A methionine on a lysine-rich pair of strands marks this site, offering a flexible, greasy side chain amid positive charge. The target is a NusG-like N-terminal domain-containing protein from Alphaproteobacteria, possibly one domain of it, and the binder is a helical minibinder of 65 residues. All structures and binding outcomes here are computed predictions, and none comes from an experiment.

Target sequence: MLNWYVVKTKRLKEDFAKINLINQNFKVYSPIIKTIKKMGDKIIHLKKPLFPGYLFVQFDLNNSNWSKINNTLGVTSLLSISNTLSSVNLSDIDSLKAAEDENNFIIISKIQKPIMGRLYQILEGPFKGKQAKFKKKIDSKNVFLIVSLLGREINLNLPYNSIEPV

Starting binder: NPKYDTDDLTYLFLMFAEERREKGKLSDDLKEDFRDFVDYLEKEFGVKKSDYDVDELYKEIKEAV

Folding the sequences together gives this model.
Amino acid sequence: MLNWYVVKTKRLKEDFAKINLINQNFKVYSPIIKTIKKMGDKIIHLKKPLFPGYLFVQFDLNNSNWSKINNTLGVTSLLSISNTLSSVNLSDIDSLKAAEDENNFIIISKIQKPIMGRLYQILEGPFKGKQAKFKKKIDSKNVFLIVSLLGREINLNLPYNSIEPV
Amino acid sequence: NPKYDTDDLTYLFLMFAEERREKGKLSDDLKEDFRDFVDYLEKEFGVKKSDYDVDELYKEIKEAV
């Protein structure tokens, strides 16, 4: 059964990891957004990963070819929790692709739903201003959060200083 | 406090470098390309060296390429 799995990359090396994974014949999805920033008196559009330090790879756990992913240049590791690989539903991947424009850039306004529960506000990155449900502290610098995208829950690791309680 | 986020400027550099590579104008020397980028920021946007952490930006870019 083919599923989409979460891959952790080095920050700023998402495209490098993507290219190396594609060269190993993996199906890779690295969603990119255009964000609006003021630079001097001008407005620019920055192209950034929607999930900095992460991308998605499609494979079947019953095939042995996925064992190469952790040794791919630019890849830190497949993301796992309690020895279970972190997967993303196909419908979530499809919803992200449906939020893309004609040039395959995510349009953030097409990705919406508030998260209910114990809430934190995200202070930076592509989810800035979104609220996320805290799940657990991972280490001294990182927290595990659930962010609702397109009415679906996506698990993210974020720096502790990039969130604040609501 | 700098006026501009180092991450935002790093992504802008990556876009700048890709456009120059496609036009055959990217050098083999990262220091030269970075100097060109600093000049581009001032010429195109009026963003001066005093508006950001130049040394941190170069370090970030060096690790990204």
């Amino acid at each position: 059964m083919l599923n989409w799995y979460v891959v952790k990359t080095k920050r700023l090396k998402e495209d490098f990891a993507k290219i190396n994974l594609i060269n190993q014949n993996f199906k890779v999805y690295s969603p990119i957004i255009k964000t609006i920033k003021k630079m001097g008196d001008k407005i620019i559009h920055l192209k950034k990963p929607l999930f900095p330090g992460y991308l998605f790879v499609q494979f079947d756990l019953n095939n042995s070819n996925w064992s190469k992913i952790n040794n791919t240049l630019g890849v830190t590791s497949l993301l796992s929790i309690s020895n279970t690989l972190s997967s993303v539903n196909l419908s979530d991947i499809d919803s992200l692709k449906a939020a893309e424009d004609e040039n395959n850039f995510i349009i953030i306004s097409k990705i919406q739903k508030p998260i209910m529960g114990r809430l934190y506000q995200i202070l930076e990155g592509p989810f800035k201003g979104k609220q996320a449900k805290f799940k657990k502290k991972i280490d001294s610098k990182n927290v595990f959060l659930i962010v609702s995208l397109l009415g679906r829950e996506i698990n993210l690791n974020l720096p502790y200083n990039s969130i604040e309680p609501v | 406090n700098p006026k501009y986020d180092t991450d935002d400027l790093t992504y802008l550099f990556l876009m700048f470098a890709e456009e120059r590579r496609e036009k055959g104008k990217l050098s083999d020397d990262l220091k030269e390309d970075f100097r060109d980028f600093v000049d581009y920021l001032e010429k195109e946007f009026g963003v001066k060296k005093s508006d950001y952490d130049v040394d941190e930006l170069y370090k970030e870019i060096k690790e990204a390429v």

That methionine, target M39, touches binder Y4, L9, F45 and V47. The binder's first helix does much else: D7 pairs with target R11, D8 with target K37 and K48, and Y11 lies against target L12, K48 and P49. Both chains have a leucine at position 12, and the binder's rests on target I44 and L46. Each variant mutates the running best, initially this starting design.

The first variant, T10S, L12E and F45Y, is a poorer predicted binder. Binder E12 hardly reaches target I44 and L46, and a carboxylate is probably an unsuitable cover for these hydrophobic residues. Binder S10 adds a hydrogen bond to target R11, and Y45 keeps its packing while gaining a backbone hydrogen bond with target D41, but these additions do not rescue the combination.

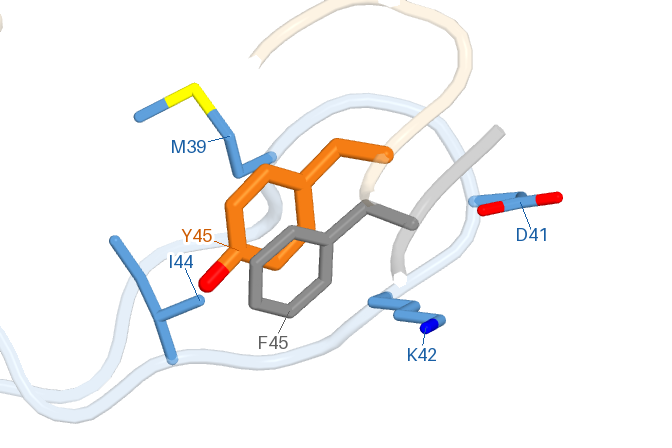
F45Y beside target M39, D41, K42 and I44, with the old side chain gray, the new one orange and target residues blue. Dashes in these pictures mark polar contacts in a single prediction; some don't hold up in repeat predictions, and the text doesn't count them.

With Y11Q and F45L, computed binding goes down. The ring of binder Y11 spans target L12, K48 and P49, whereas glutamine reaches only K48. Binder L45, at the end of the second helix, gains the backbone bond with target D41 but leaves M39. Either loss of packing could matter.

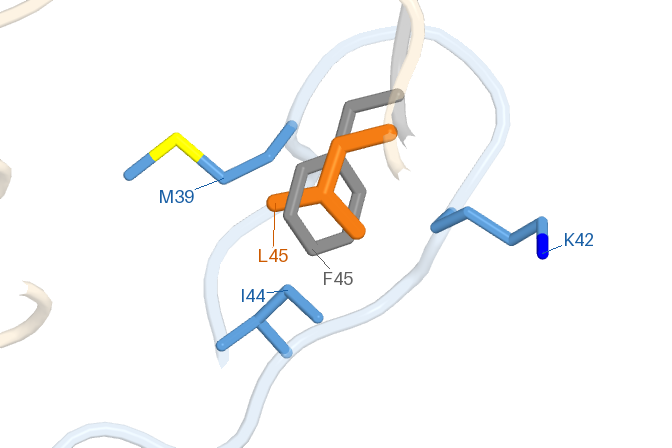
F45L with target M39, K42 and I44.

Y11A together with L12I is predicted to be damaging. Binder I12 keeps target I44 and L46 and adds M39, but A11 only grazes target L46. The missing ring is the likelier cause, since a methyl group cannot cover the same surface.

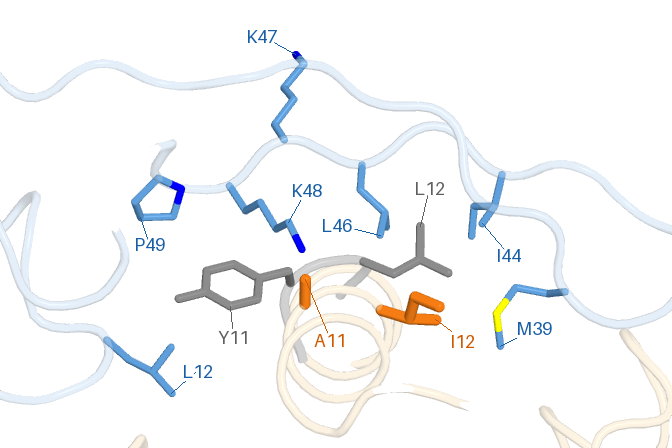
L12I and Y11A with target L12, M39, I44 and L46 to P49.

Combining D8E, Y11Q and E60M brings a large predicted loss. The model cannot place this binder reliably, so its new contacts are unknown. The mutations disturb the binder's salt bridges from D8, the packing of Y11, and the bridge from E60 in the third helix to target R11, and their effects cannot be separated.

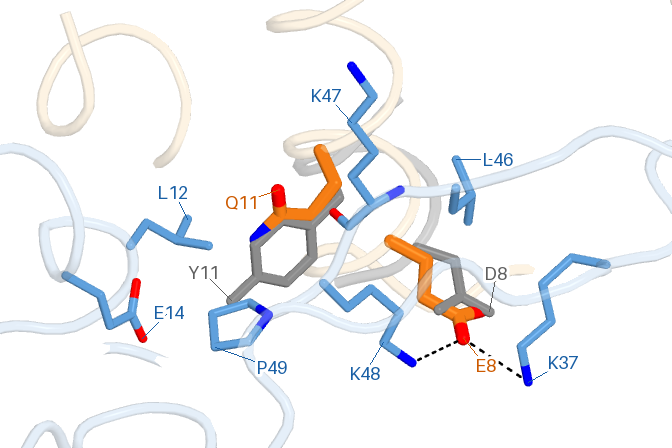
D8E and Y11Q with target L12, E14, K37 and L46 to P49.

The modelled interface deteriorates with L9I and V47Y. Both binder positions still touch target M39, and Y47, in a loop, hydrogen bonds to the backbone of target G40. However, binder Y4 loses its own contacts with M39 and G40. The new tyrosine seems to displace an existing one, so a contact gained need not be a net addition.

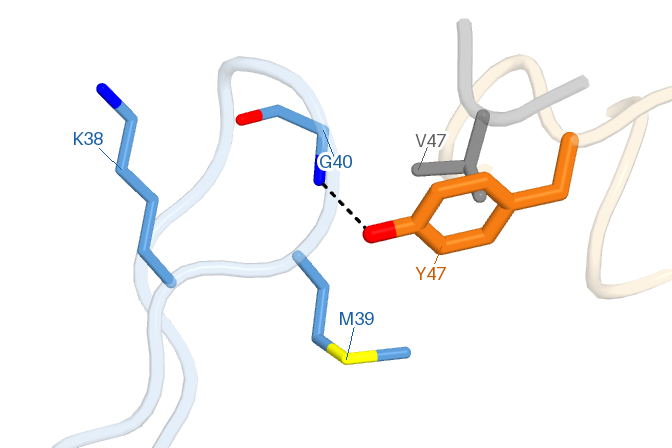
V47Y next to target K38, M39 and G40.

Y4F, D7W and Y11D make a much poorer predicted binder. No dependable pose emerges. On the binder, the mutations remove the hydroxyl available to target G40, the charge paired with target R11, and the ring over target L12 and P49, any of which could contribute.

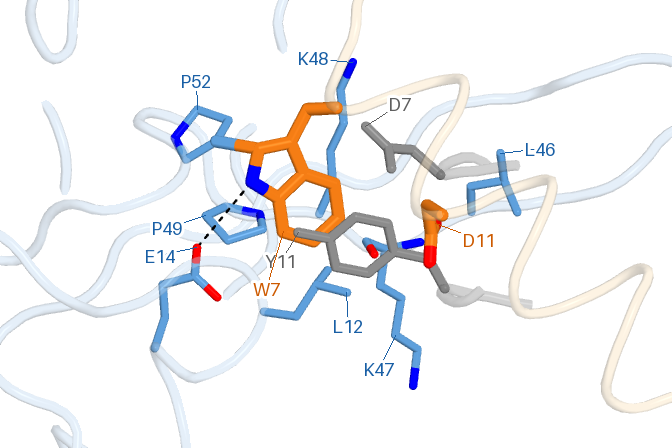
Y11D and D7W with target L12, E14, L46 to P49 and P52.

Computed binding falls sharply with Y4F, D7E and F45L. Binder F4 stays on target M39 but has no hydroxyl for G40. Binder E7 touches target L12 and no longer pairs with R11, so keeping a charge does not guarantee keeping its salt bridge. Binder L45 bonds to the backbone of target D41 but packs only on K42.

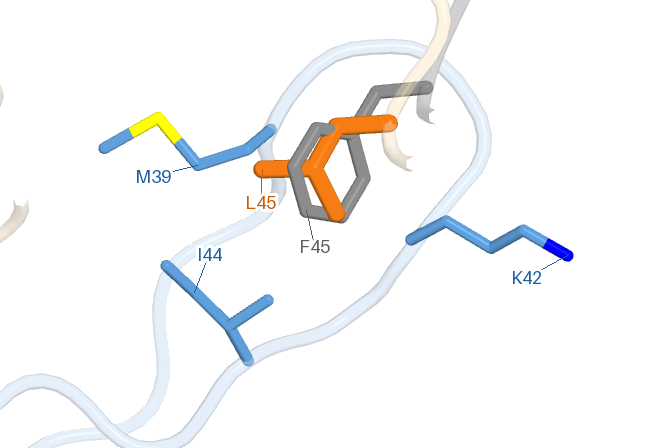
F45L among target M39, K42 and I44.

P2L, L14F and F45L are together predicted to be advantageous, and become the running best. Binder L2 has no lasting target contact, F14 just brushes target L12, and L45 again exchanges packing on target M39 and I44 for the D41 backbone bond. Binder D7 now also touches target L12 and Y11 hydrogen bonds to target E14, while E44 loses its bonds to target K42. These mixed changes do not clearly explain the gain. They do suggest that F45L alone does not account for the earlier losses.

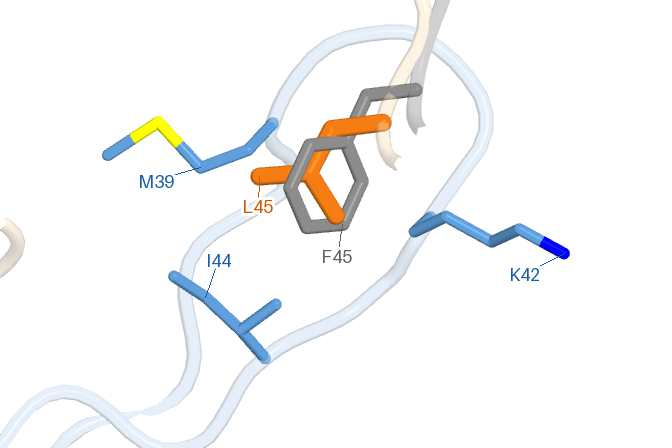
F45L alongside target M39, K42 and I44.

D7K with Y11Q produces a large predicted loss. The binder's position becomes uncertain. A lysine replacing the partner of target R11 would be expected to repel it, and glutamine removes the ring that both packs on the target and bonds to its E14.

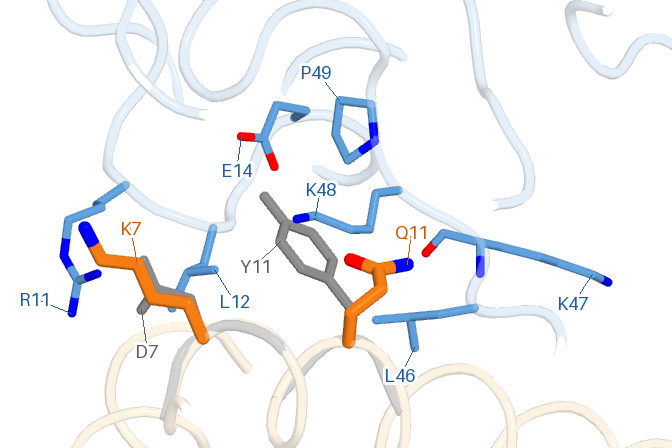
Y11Q and D7K, with the variant laid onto the earlier design's pose, beside target R11, L12, E14 and L46 to P49.

D8E and L9R are predicted to be severely damaging. Again the model finds no trustworthy arrangement. Binder D8 sits between target K37 and K48, where extra length may fit badly, while R9 replaces a hydrophobic partner of target M39 with a positive charge near lysines.

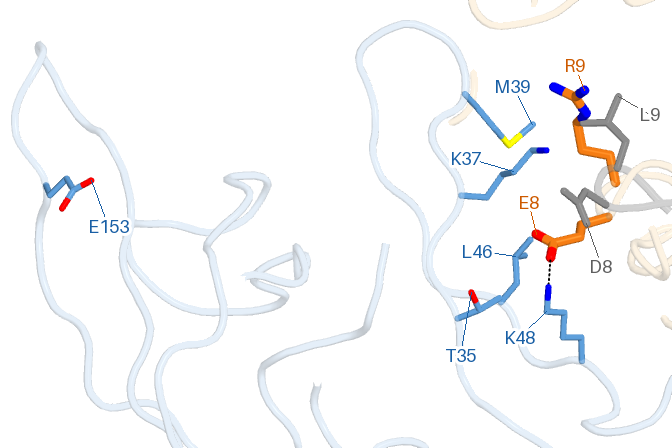
D8E and L9R with target T35, K37, M39, L46, K48 and E153.

The pair D7Y and D8E sends computed binding far down. Binder Y7 packs on target R11, L12 and P52 but cannot form the salt bridge. Binder E8 retains both lysine bridges, so the lost charge at position 7 is the more visible explanation. Still, every variant containing D8E fares badly, and none tests it alone.

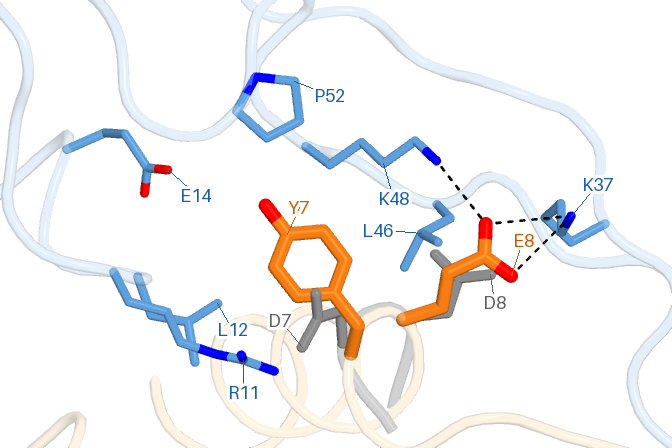
D8E and D7Y with target R11, L12, E14, K37, L46, K48 and P52.

With D5Y, M15E and E44D, the modelled interface deteriorates greatly. Binder position 5 has no stable target contact before or after, and position 44 stays at the fringe of target K42. Binder E15 gives up methionine's packing on target L46 and K47 for a hydrogen bond to the K47 backbone. Placing a charge against the strand may be costly, although the contacts do not settle why the loss is so large.

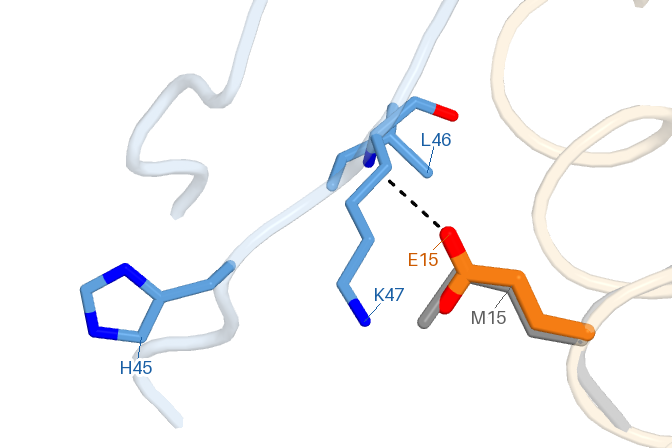
M15E, with the old binder laid onto the new pose, beside target H45, L46 and K47.

A much poorer predicted binder results from L9F and L45A. Binder F9 still touches target M39, while A45 touches I44 but loses the K42 packing and the D41 backbone bond. Alanine may be too small to seat this end of the helix, or the bulkier F9 may shift it. A side-chain mutation can thus cost a bond made by the backbone.

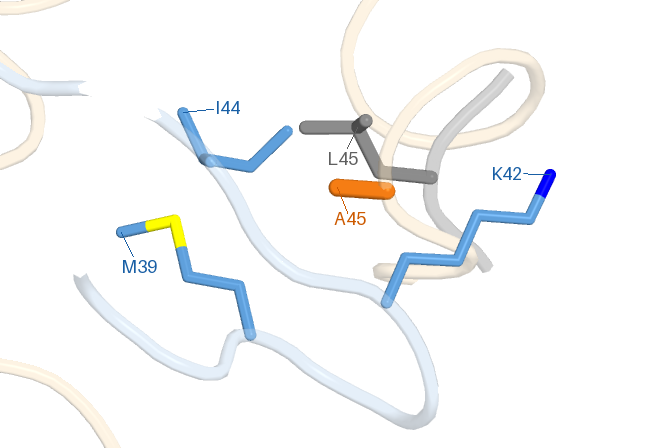
L45A with target M39, K42 and I44.

T10V and K59R yield a predicted gain and join the running best. Binder V10 packs on target L12 as threonine did, with a methyl in place of the hydroxyl, which plausibly suits a leucine neighbour better. Binder position 59 makes no persistent target contact with either side chain, though an indirect contribution remains possible.

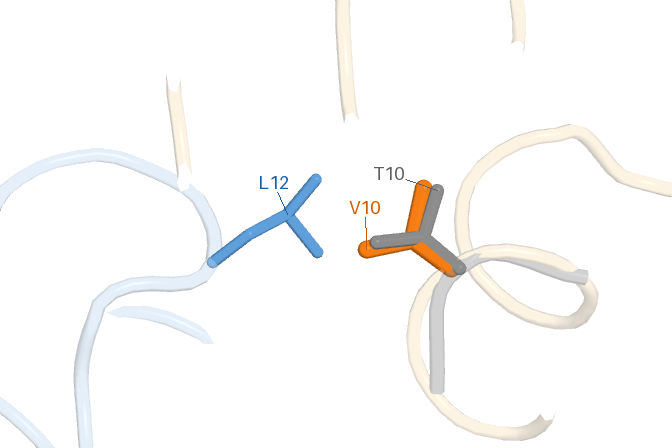
T10V against target L12.

Computed binding goes up with L12Y and M15N, and this variant becomes the running best. Binder Y12 keeps target I44 and L46 covered, now with a broad ring. Binder N15 leaves target L46 but both packs on K47 and hydrogen bonds to its backbone, and L45 regains target I44. Unlike the earlier glutamate, asparagine offers a neutral amide, which may suit a strand's backbone better. The credit belongs to the pair.

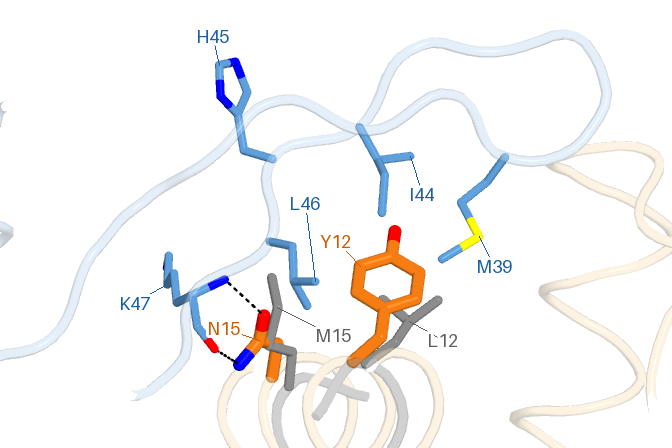
L12Y and M15N with target M39 and I44 to K47.

N15Q, D51E and I61V give a predicted loss. Binder Q15 keeps its contacts with target K47 and adds a hydrogen bond to the backbone of H45, while positions 51 and 61 remain off the interface. The contacts do not explain the decline. Ordering a longer side chain may cost more than the extra bond returns.

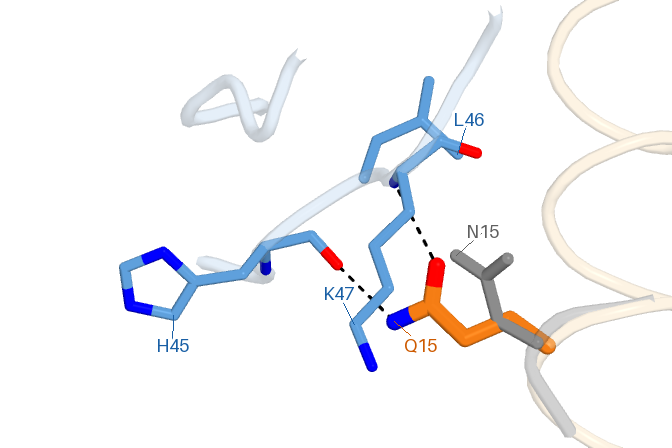
N15Q beside target H45, L46 and K47.

E56K with I61V is predicted to be tolerated, with essentially no change, and the running best stays as it is. Both positions lie in the binder's third helix and neither holds a target contact before or after. This makes I61V a less likely cause of the preceding loss.

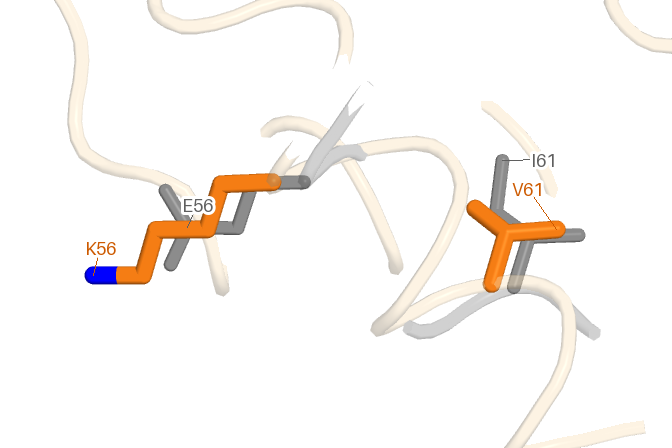
E56K and I61V, with no target residue close enough to be drawn.

The overall best design carries P2L, T10V, L12Y, L14F, M15N, F45L and K59R. It is a far better predicted binder than the starting design, and its interface is modelled with confidence.

Final binder: NLKYDTDDLVYYFFNFAEERREKGKLSDDLKEDFRDFVDYLEKELGVKKSDYDVDELYREIKEAV

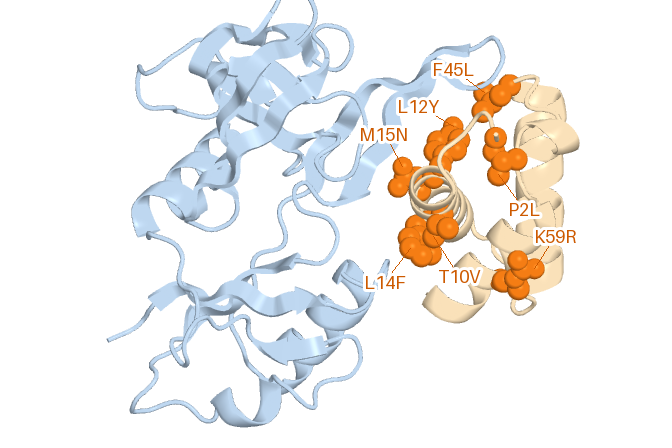
The whole final complex, with the target pale blue, the binder pale orange and the side chains that differ from the start as orange spheres.

For this target, the predictions favor a first helix that sets acidic side chains against the basic residues and hydrophobic ones against the patches between them. Binder D7 pairs with target R11, and D8 with target K37 and K48. Binder Y11 covers target L12, K48 and P49 and bonds to E14. Every variant replacing one of these residues is a poorer predicted binder, although always alongside other mutations.

Around that core, the predictions favor a small hydrophobic residue at binder position 10 against target L12, a large hydrophobic surface such as tyrosine at position 12 over target I44 and L46, and a short neutral amide at position 15 for the K47 backbone. Binder Y4, L9 and V47 surround target M39, with Y4 also bonding to G40. Binder L45 seats against target D41, K42 and I44, while E60 and the backbone of E63 reach target R11 and K13.

The predictions argue against losing the ring at binder position 11, altering either aspartate, placing charge at positions 9, 12 or 15, crowding target M39 with more aromatic rings, or shrinking position 45 to alanine. They also caution against trusting an added hydrogen bond without asking what it displaces.